# Mutating an antibody Fv against ribosomal protein uL23

The starting design is an antibody Fv that sits across a partly hydrophobic face of large ribosomal subunit protein uL23, mostly through its heavy chain. The structures are computed, as is every verdict on whether a mutation strengthens, weakens or preserves binding; nothing is measured.

Target: MSSHRVILSPRSKERALYMLDDNKLEFYVSRISTKADIRKAVQELFQVEALKVNTRITKEGKLAIVRLTPDHSAEDLSNRLGIL

Starting design, numbered sequentially along each chain: VH: QVQLVQSGAEVKKPGSSVKVSCKASGGTFRNLAISWVRQAPGQGLEWMGRILPIFGITNYAQKFQGRVTITADESTSTAYMELSSLRSEDTAVYYCASRDPSTGGDFNTFAIWGQGTMVTVSS VL: DIQMTQSPSSLSASVGDRVTITCRASQGISKYLAWYQQKPGKAPKLLIYDASTLQTGVPSRFSGSGSGTDFTFTISSLQPEDIATYYCQQYRYIPVTFGGGTKVEIK

In CDR-H2, heavy Phe55 lies against target Ile7 through Pro10, Phe27 and Phe46. In CDR-H3, heavy Phe107 covers target Leu45, Phe46 and Leu81. Target Arg80 forms a salt bridge with heavy Asp106, and its backbone hydrogen-bonds to heavy Arg50 and Asn108. Light Tyr32, Arg92 and Tyr93 meet the target helix carrying Asp76, Asn79 and Arg80.

## Heavy R30Y + N31Y

Computed for heavy R30Y + N31Y: binding about the same as the starting design. Heavy Tyr30 removes a like-charge pairing with target Arg5 and keeps the hydrogen bond to the target Ile7 backbone, while heavy Tyr31 still meets target Leu45. The rings find no new partners, and neither is kept.

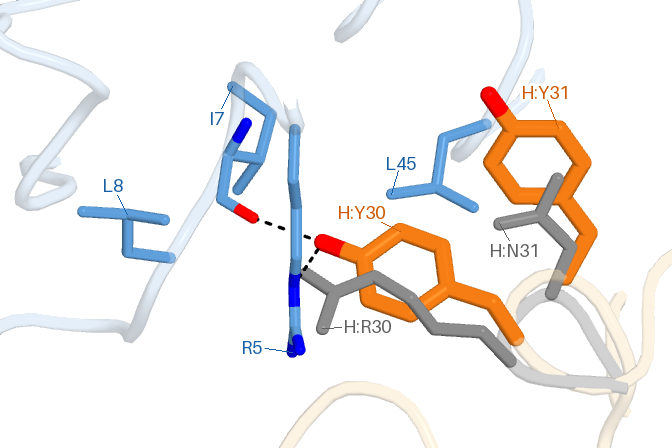
Heavy R30Y + N31Y near target Arg5, Ile7 and Leu45, with old side chains gray, new ones orange and target residues blue. Dashes in these pictures mark polar contacts in a single prediction; the text goes by what most predictions agree on, which may be fewer bonds.

## Heavy I57L

Here's the deal with heavy I57L: it is predicted to bind about as well. This CDR-H2 side chain moves from target Pro10 to Ile83, apparently an even trade of hydrophobic contacts. The starting design stays.

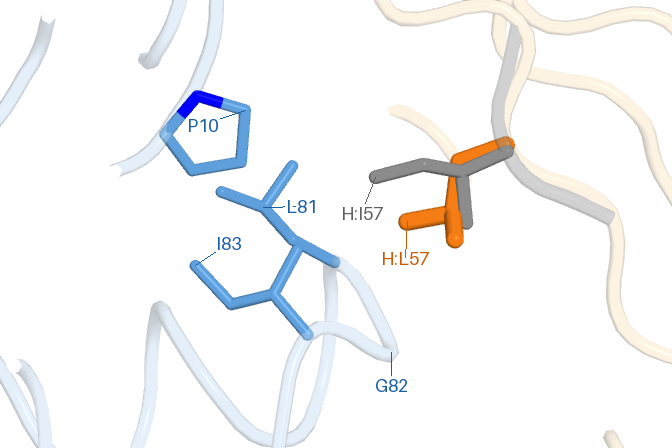
Heavy I57L with target Pro10, Leu81, Gly82 and Ile83.

## Heavy L52F + F107Y

For heavy L52F + F107Y, the predicted result is a loss against the starting design. Both residues keep their partners, and heavy Tyr107 adds a hydrogen bond to the target Leu45 backbone. However, heavy Ile54 loses target Leu45 and heavy Phe55 loses target Phe27. The added bulk may push CDR-H2 out of place.

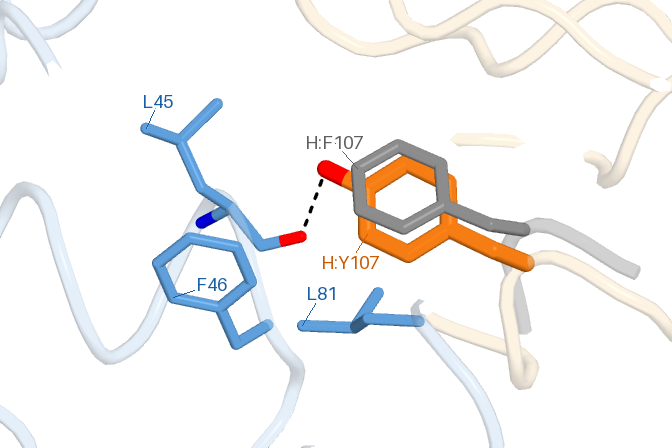
Heavy F107Y with target Leu45, Phe46 and Leu81.

## Heavy G105A + light R92K

Heavy G105A + light R92K computes as a tighter binder and becomes the best design so far. Light Lys92 preserves the salt bridge to target Asp76. Heavy Ala105 grazes target Gln47, where glycine had no stable contact. Heavy Arg99 and Phe107 give up contacts with target Leu45 and hydrogen-bond to Gln47, Phe107 through its backbone. Alanine may steady CDR-H3, though neither mutation is tested alone.

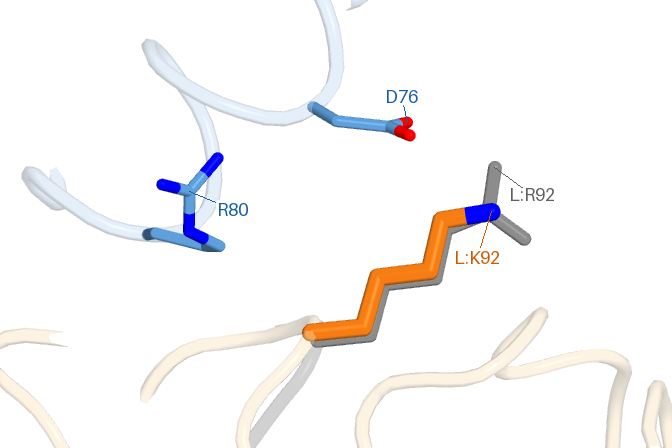
Light R92K with target Asp76 and Arg80.

## Heavy F55L

With heavy F55L, predicted binding is about the same, so phenylalanine stays. Leucine lets go of target Ile7 and Leu8, keeps Ser9, Pro10, Phe27 and Phe46, and picks up Leu81. Heavy Ile57 also loses target Pro10. This patch seems to accept a hydrophobic side chain without a ring.

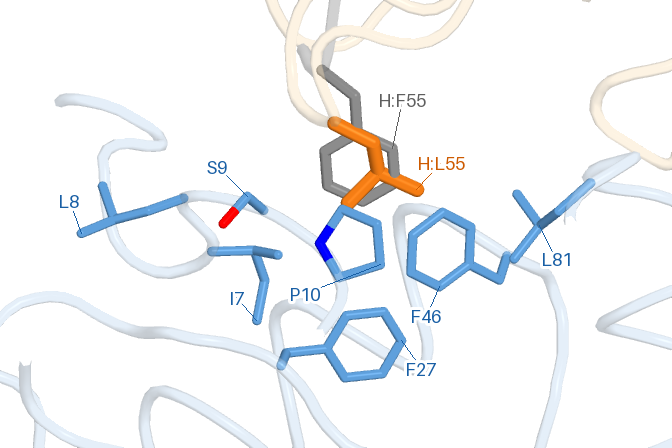
Heavy F55L among target Ile7 through Pro10, Phe27, Phe46 and Leu81.

## Heavy N59D + D106W

The result for heavy N59D + D106W is a large predicted loss against the best design so far. The complex cannot be modelled reliably, so the new contacts are unknown. Tryptophan cannot replace heavy Asp106's salt bridge to target Arg80, and aspartate lacks the donor that heavy Asn59 may offer the target Gly82 backbone. Either could matter.

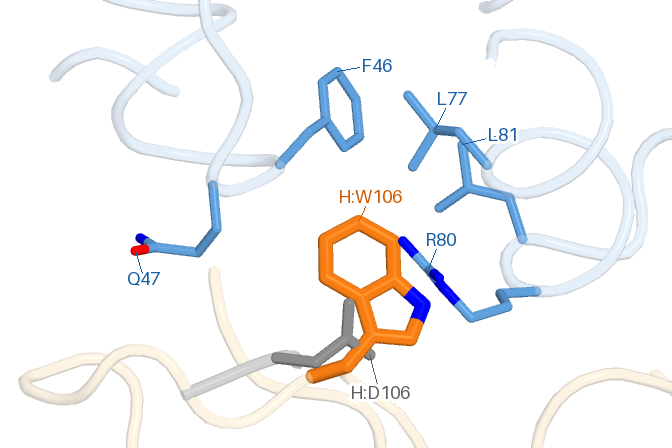
Heavy D106W with target Phe46, Gln47, Leu77, Arg80 and Leu81.

## Light Y93K + I94F

Computed for light Y93K + I94F: weaker binding. In CDR-L3, light Lys93 only brushes target Asn79, which tyrosine lay against, while light Phe94 extends from target Gly82 to Asn79 and Arg80. Meanwhile, heavy Arg99 abandons target Gln47 for the Leu45 backbone, and heavy Ile57 loses target Pro10. The larger ring may shift the whole fit.

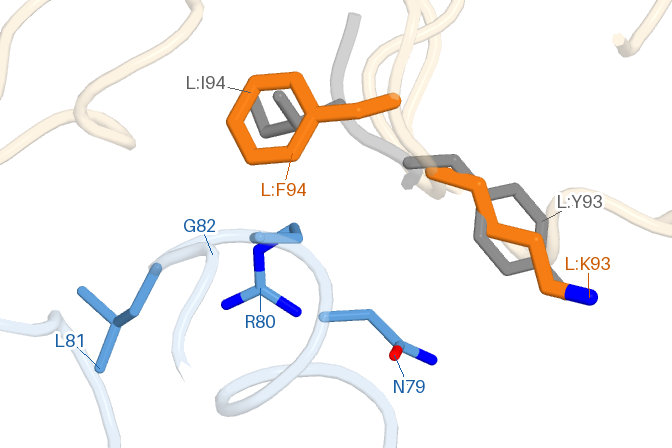
Light Y93K + I94F with target Asn79 through Gly82.

## Heavy I54V + I57L

Heavy I54V + I57L is predicted to bind better, and both mutations carry forward. Heavy Val54 keeps target Leu45 and gains a backbone hydrogen bond to target Arg5. Heavy Leu57 leaves target Pro10 and just skims Leu81 and Ile83. I57L alone was neutral on an earlier background, which hints at valine's contribution without isolating it.

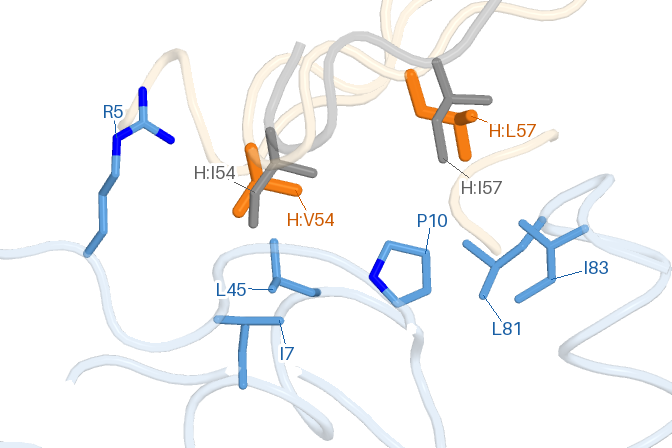
Heavy I54V + I57L with target Arg5, Pro10, Leu45, Leu81 and Ile83.

## Heavy D106V + light Y93R

For heavy D106V + light Y93R, the prediction is a steep drop from the best design so far. Light Arg93 still meets target Asn79, but heavy Val106 has no lasting contact, so the salt bridge to target Arg80 is gone. The hydrogen bonds to target Gln47 vanish too. Added packing around target Leu81 apparently cannot compensate.

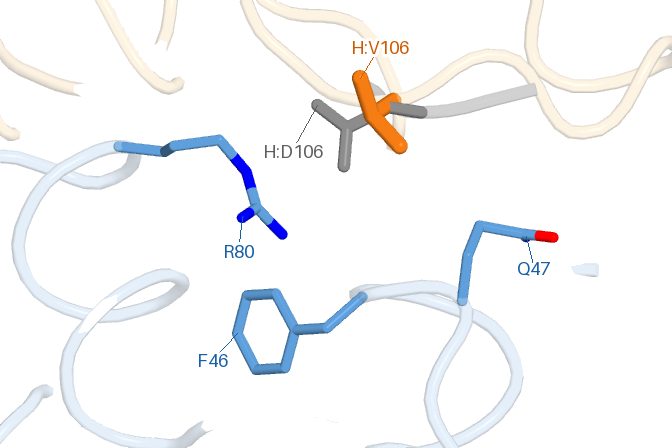
Heavy D106V with target Phe46, Gln47 and Arg80.

## Heavy V54L

Computed for heavy V54L: weaker binding, so valine stays. Leucine retains the backbone hydrogen bond to target Arg5 and the Leu45 contact, and adds packing against Arg5 and Ile7. The contacts don't explain the loss, though a compact, beta-branched residue may suit this loop better.

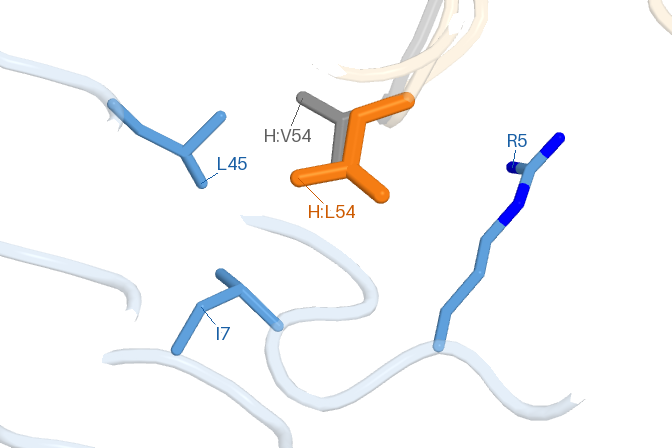
Heavy V54L with target Arg5, Ile7 and Leu45.

## Heavy R50F + L52V

The story with heavy R50F + L52V is much worse predicted binding. Heavy Phe50 rests against target Leu81 but cannot reproduce arginine's hydrogen bonds to the Arg80 and Leu81 backbone. Heavy Val52 meets target Leu45 and Phe46, whereas leucine skimmed Leu81, and heavy Val54 loses its bond to target Arg5. Trading backbone hydrogen bonds for hydrophobic contact is a plausible cause.

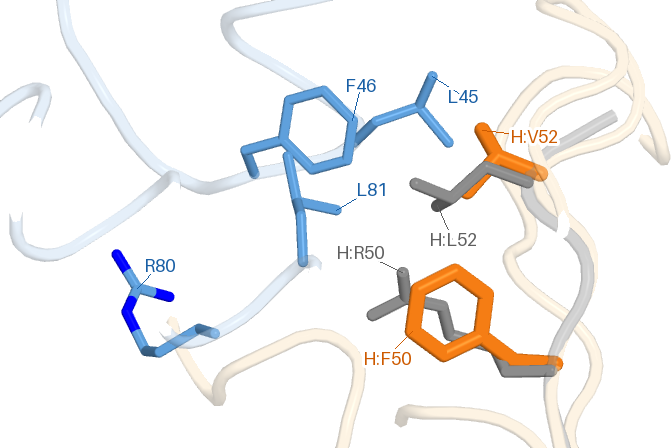
Heavy R50F + L52V with target Leu45, Phe46, Arg80 and Leu81, the old binder overlaid on the new pose.

## Heavy D106S + light I94L

Heavy D106S + light I94L is predicted to fall far below the best design so far, and no dependable pose emerges. Serine is polar but lacks the charge to pair with target Arg80. Light Leu94 also reshapes a side chain that lay against target Gly82, so the cause is uncertain.

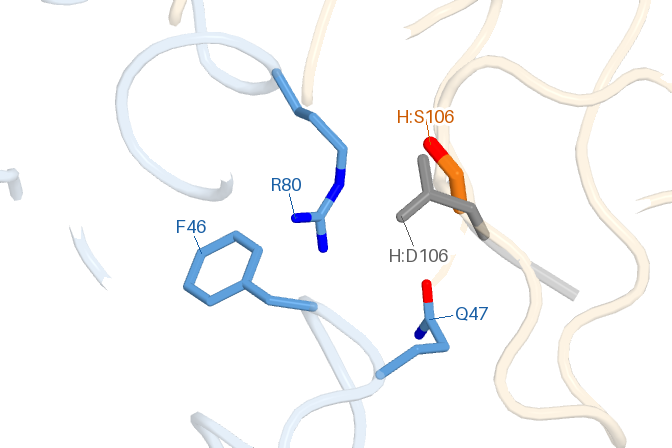
Heavy D106S with target Phe46, Gln47 and Arg80, the variant overlaid on the earlier design's pose.

## Heavy P53L

Computed for heavy P53L: tighter binding, making this the best design so far. Proline only grazed target Arg5, and leucine makes no consistent target contact. Next door, however, heavy Val54 gains target Ile7 and Phe46. The benefit looks indirect: removing proline's backbone constraint may let CDR-H2 settle into the hydrophobic patch.

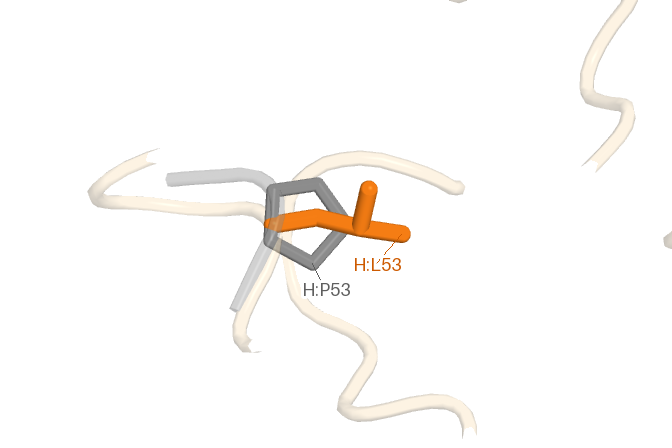
Heavy P53L, with no target residue close enough to draw.

## Heavy D106N + light I94L

With heavy D106N + light I94L, predicted binding is far worse, and the placement on the target is unreliable. Asparagine has nearly aspartate's shape without its charge, which points again to the salt bridge with target Arg80. Light I94L is present again too, so its share cannot be separated.

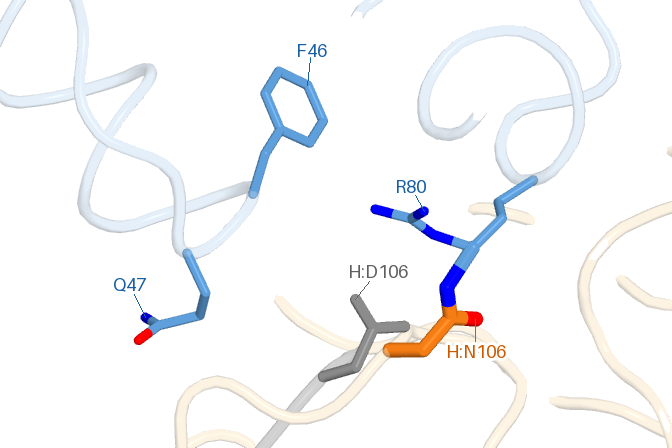
Heavy D106N with target Phe46, Gln47 and Arg80.

## Heavy L52Q + N59S

For heavy L52Q + N59S, the computed result is a loss against the best design so far. Heavy Gln52 makes fuller contact with target Leu81, but brings a polar amide to a hydrophobic surface. The shorter heavy Ser59 loses the hydrogen bond to the target Gly82 backbone. Heavy Val54 also leaves target Phe46, and light Ile94 leaves Gly82, suggesting a looser fit.

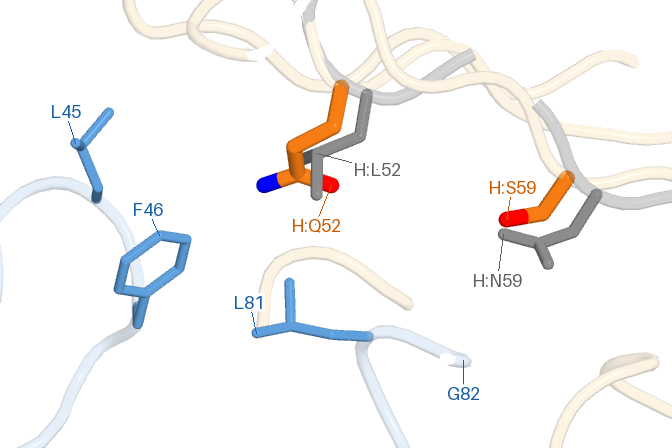
Heavy L52Q + N59S with target Leu45, Phe46, Leu81 and Gly82.

## The resulting design and what uL23 wants

The best design overall carries heavy P53L + I54V + I57L + G105A and light R92K. It has a confidently modelled interface and is predicted to bind far better than the start.

Final design: VH: QVQLVQSGAEVKKPGSSVKVSCKASGGTFRNLAISWVRQAPGQGLEWMGRILLVFGLTNYAQKFQGRVTITADESTSTAYMELSSLRSEDTAVYYCASRDPSTGADFNTFAIWGQGTMVTVSS VL: DIQMTQSPSSLSASVGDRVTITCRASQGISKYLAWYQQKPGKAPKLLIYDASTLQTGVPSRFSGSGSGTDFTFTISSLQPEDIATYYCQQYKYIPVTFGGGTKVEIK

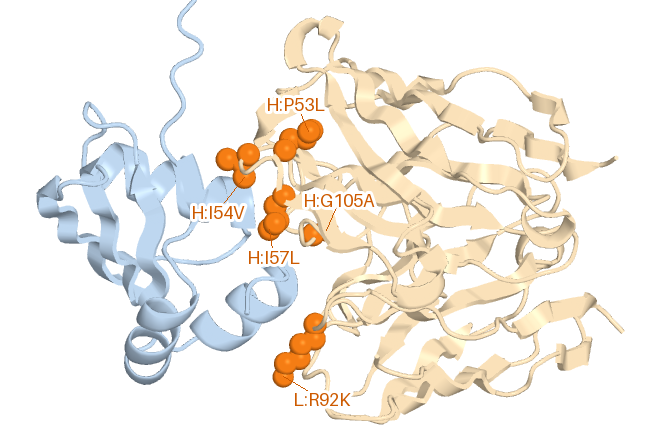
The whole final complex, with the target pale blue, the binder pale orange and side chains that differ from the start as orange spheres.

The predictions favor an aspartate at heavy 106 facing target Arg80. Every variant replacing it fares far worse, although each carries a second mutation. They also favor hydrogen bonds to the target's Arg80 to Gly82 backbone from heavy Arg50, Asn59 and Asn108, and from heavy Arg99 to target Gln47. On the light chain, the favored arrangement is a positive residue at 92 opposite target Asp76, with Tyr32, Tyr93 and Ile94 along the same stretch.

For the hydrophobic face around target Ile7, Leu45, Phe46 and Leu81, the predictions favor compact valine at heavy 54, leucine over proline at 53, phenylalanine or leucine at 55, and phenylalanine at 107. Heavy 30, 31 and 57 seem more forgiving. Avoid neutralizing heavy Asp106, trading backbone hydrogen bonds for hydrophobic contact, or adding bulk just to touch more of the target.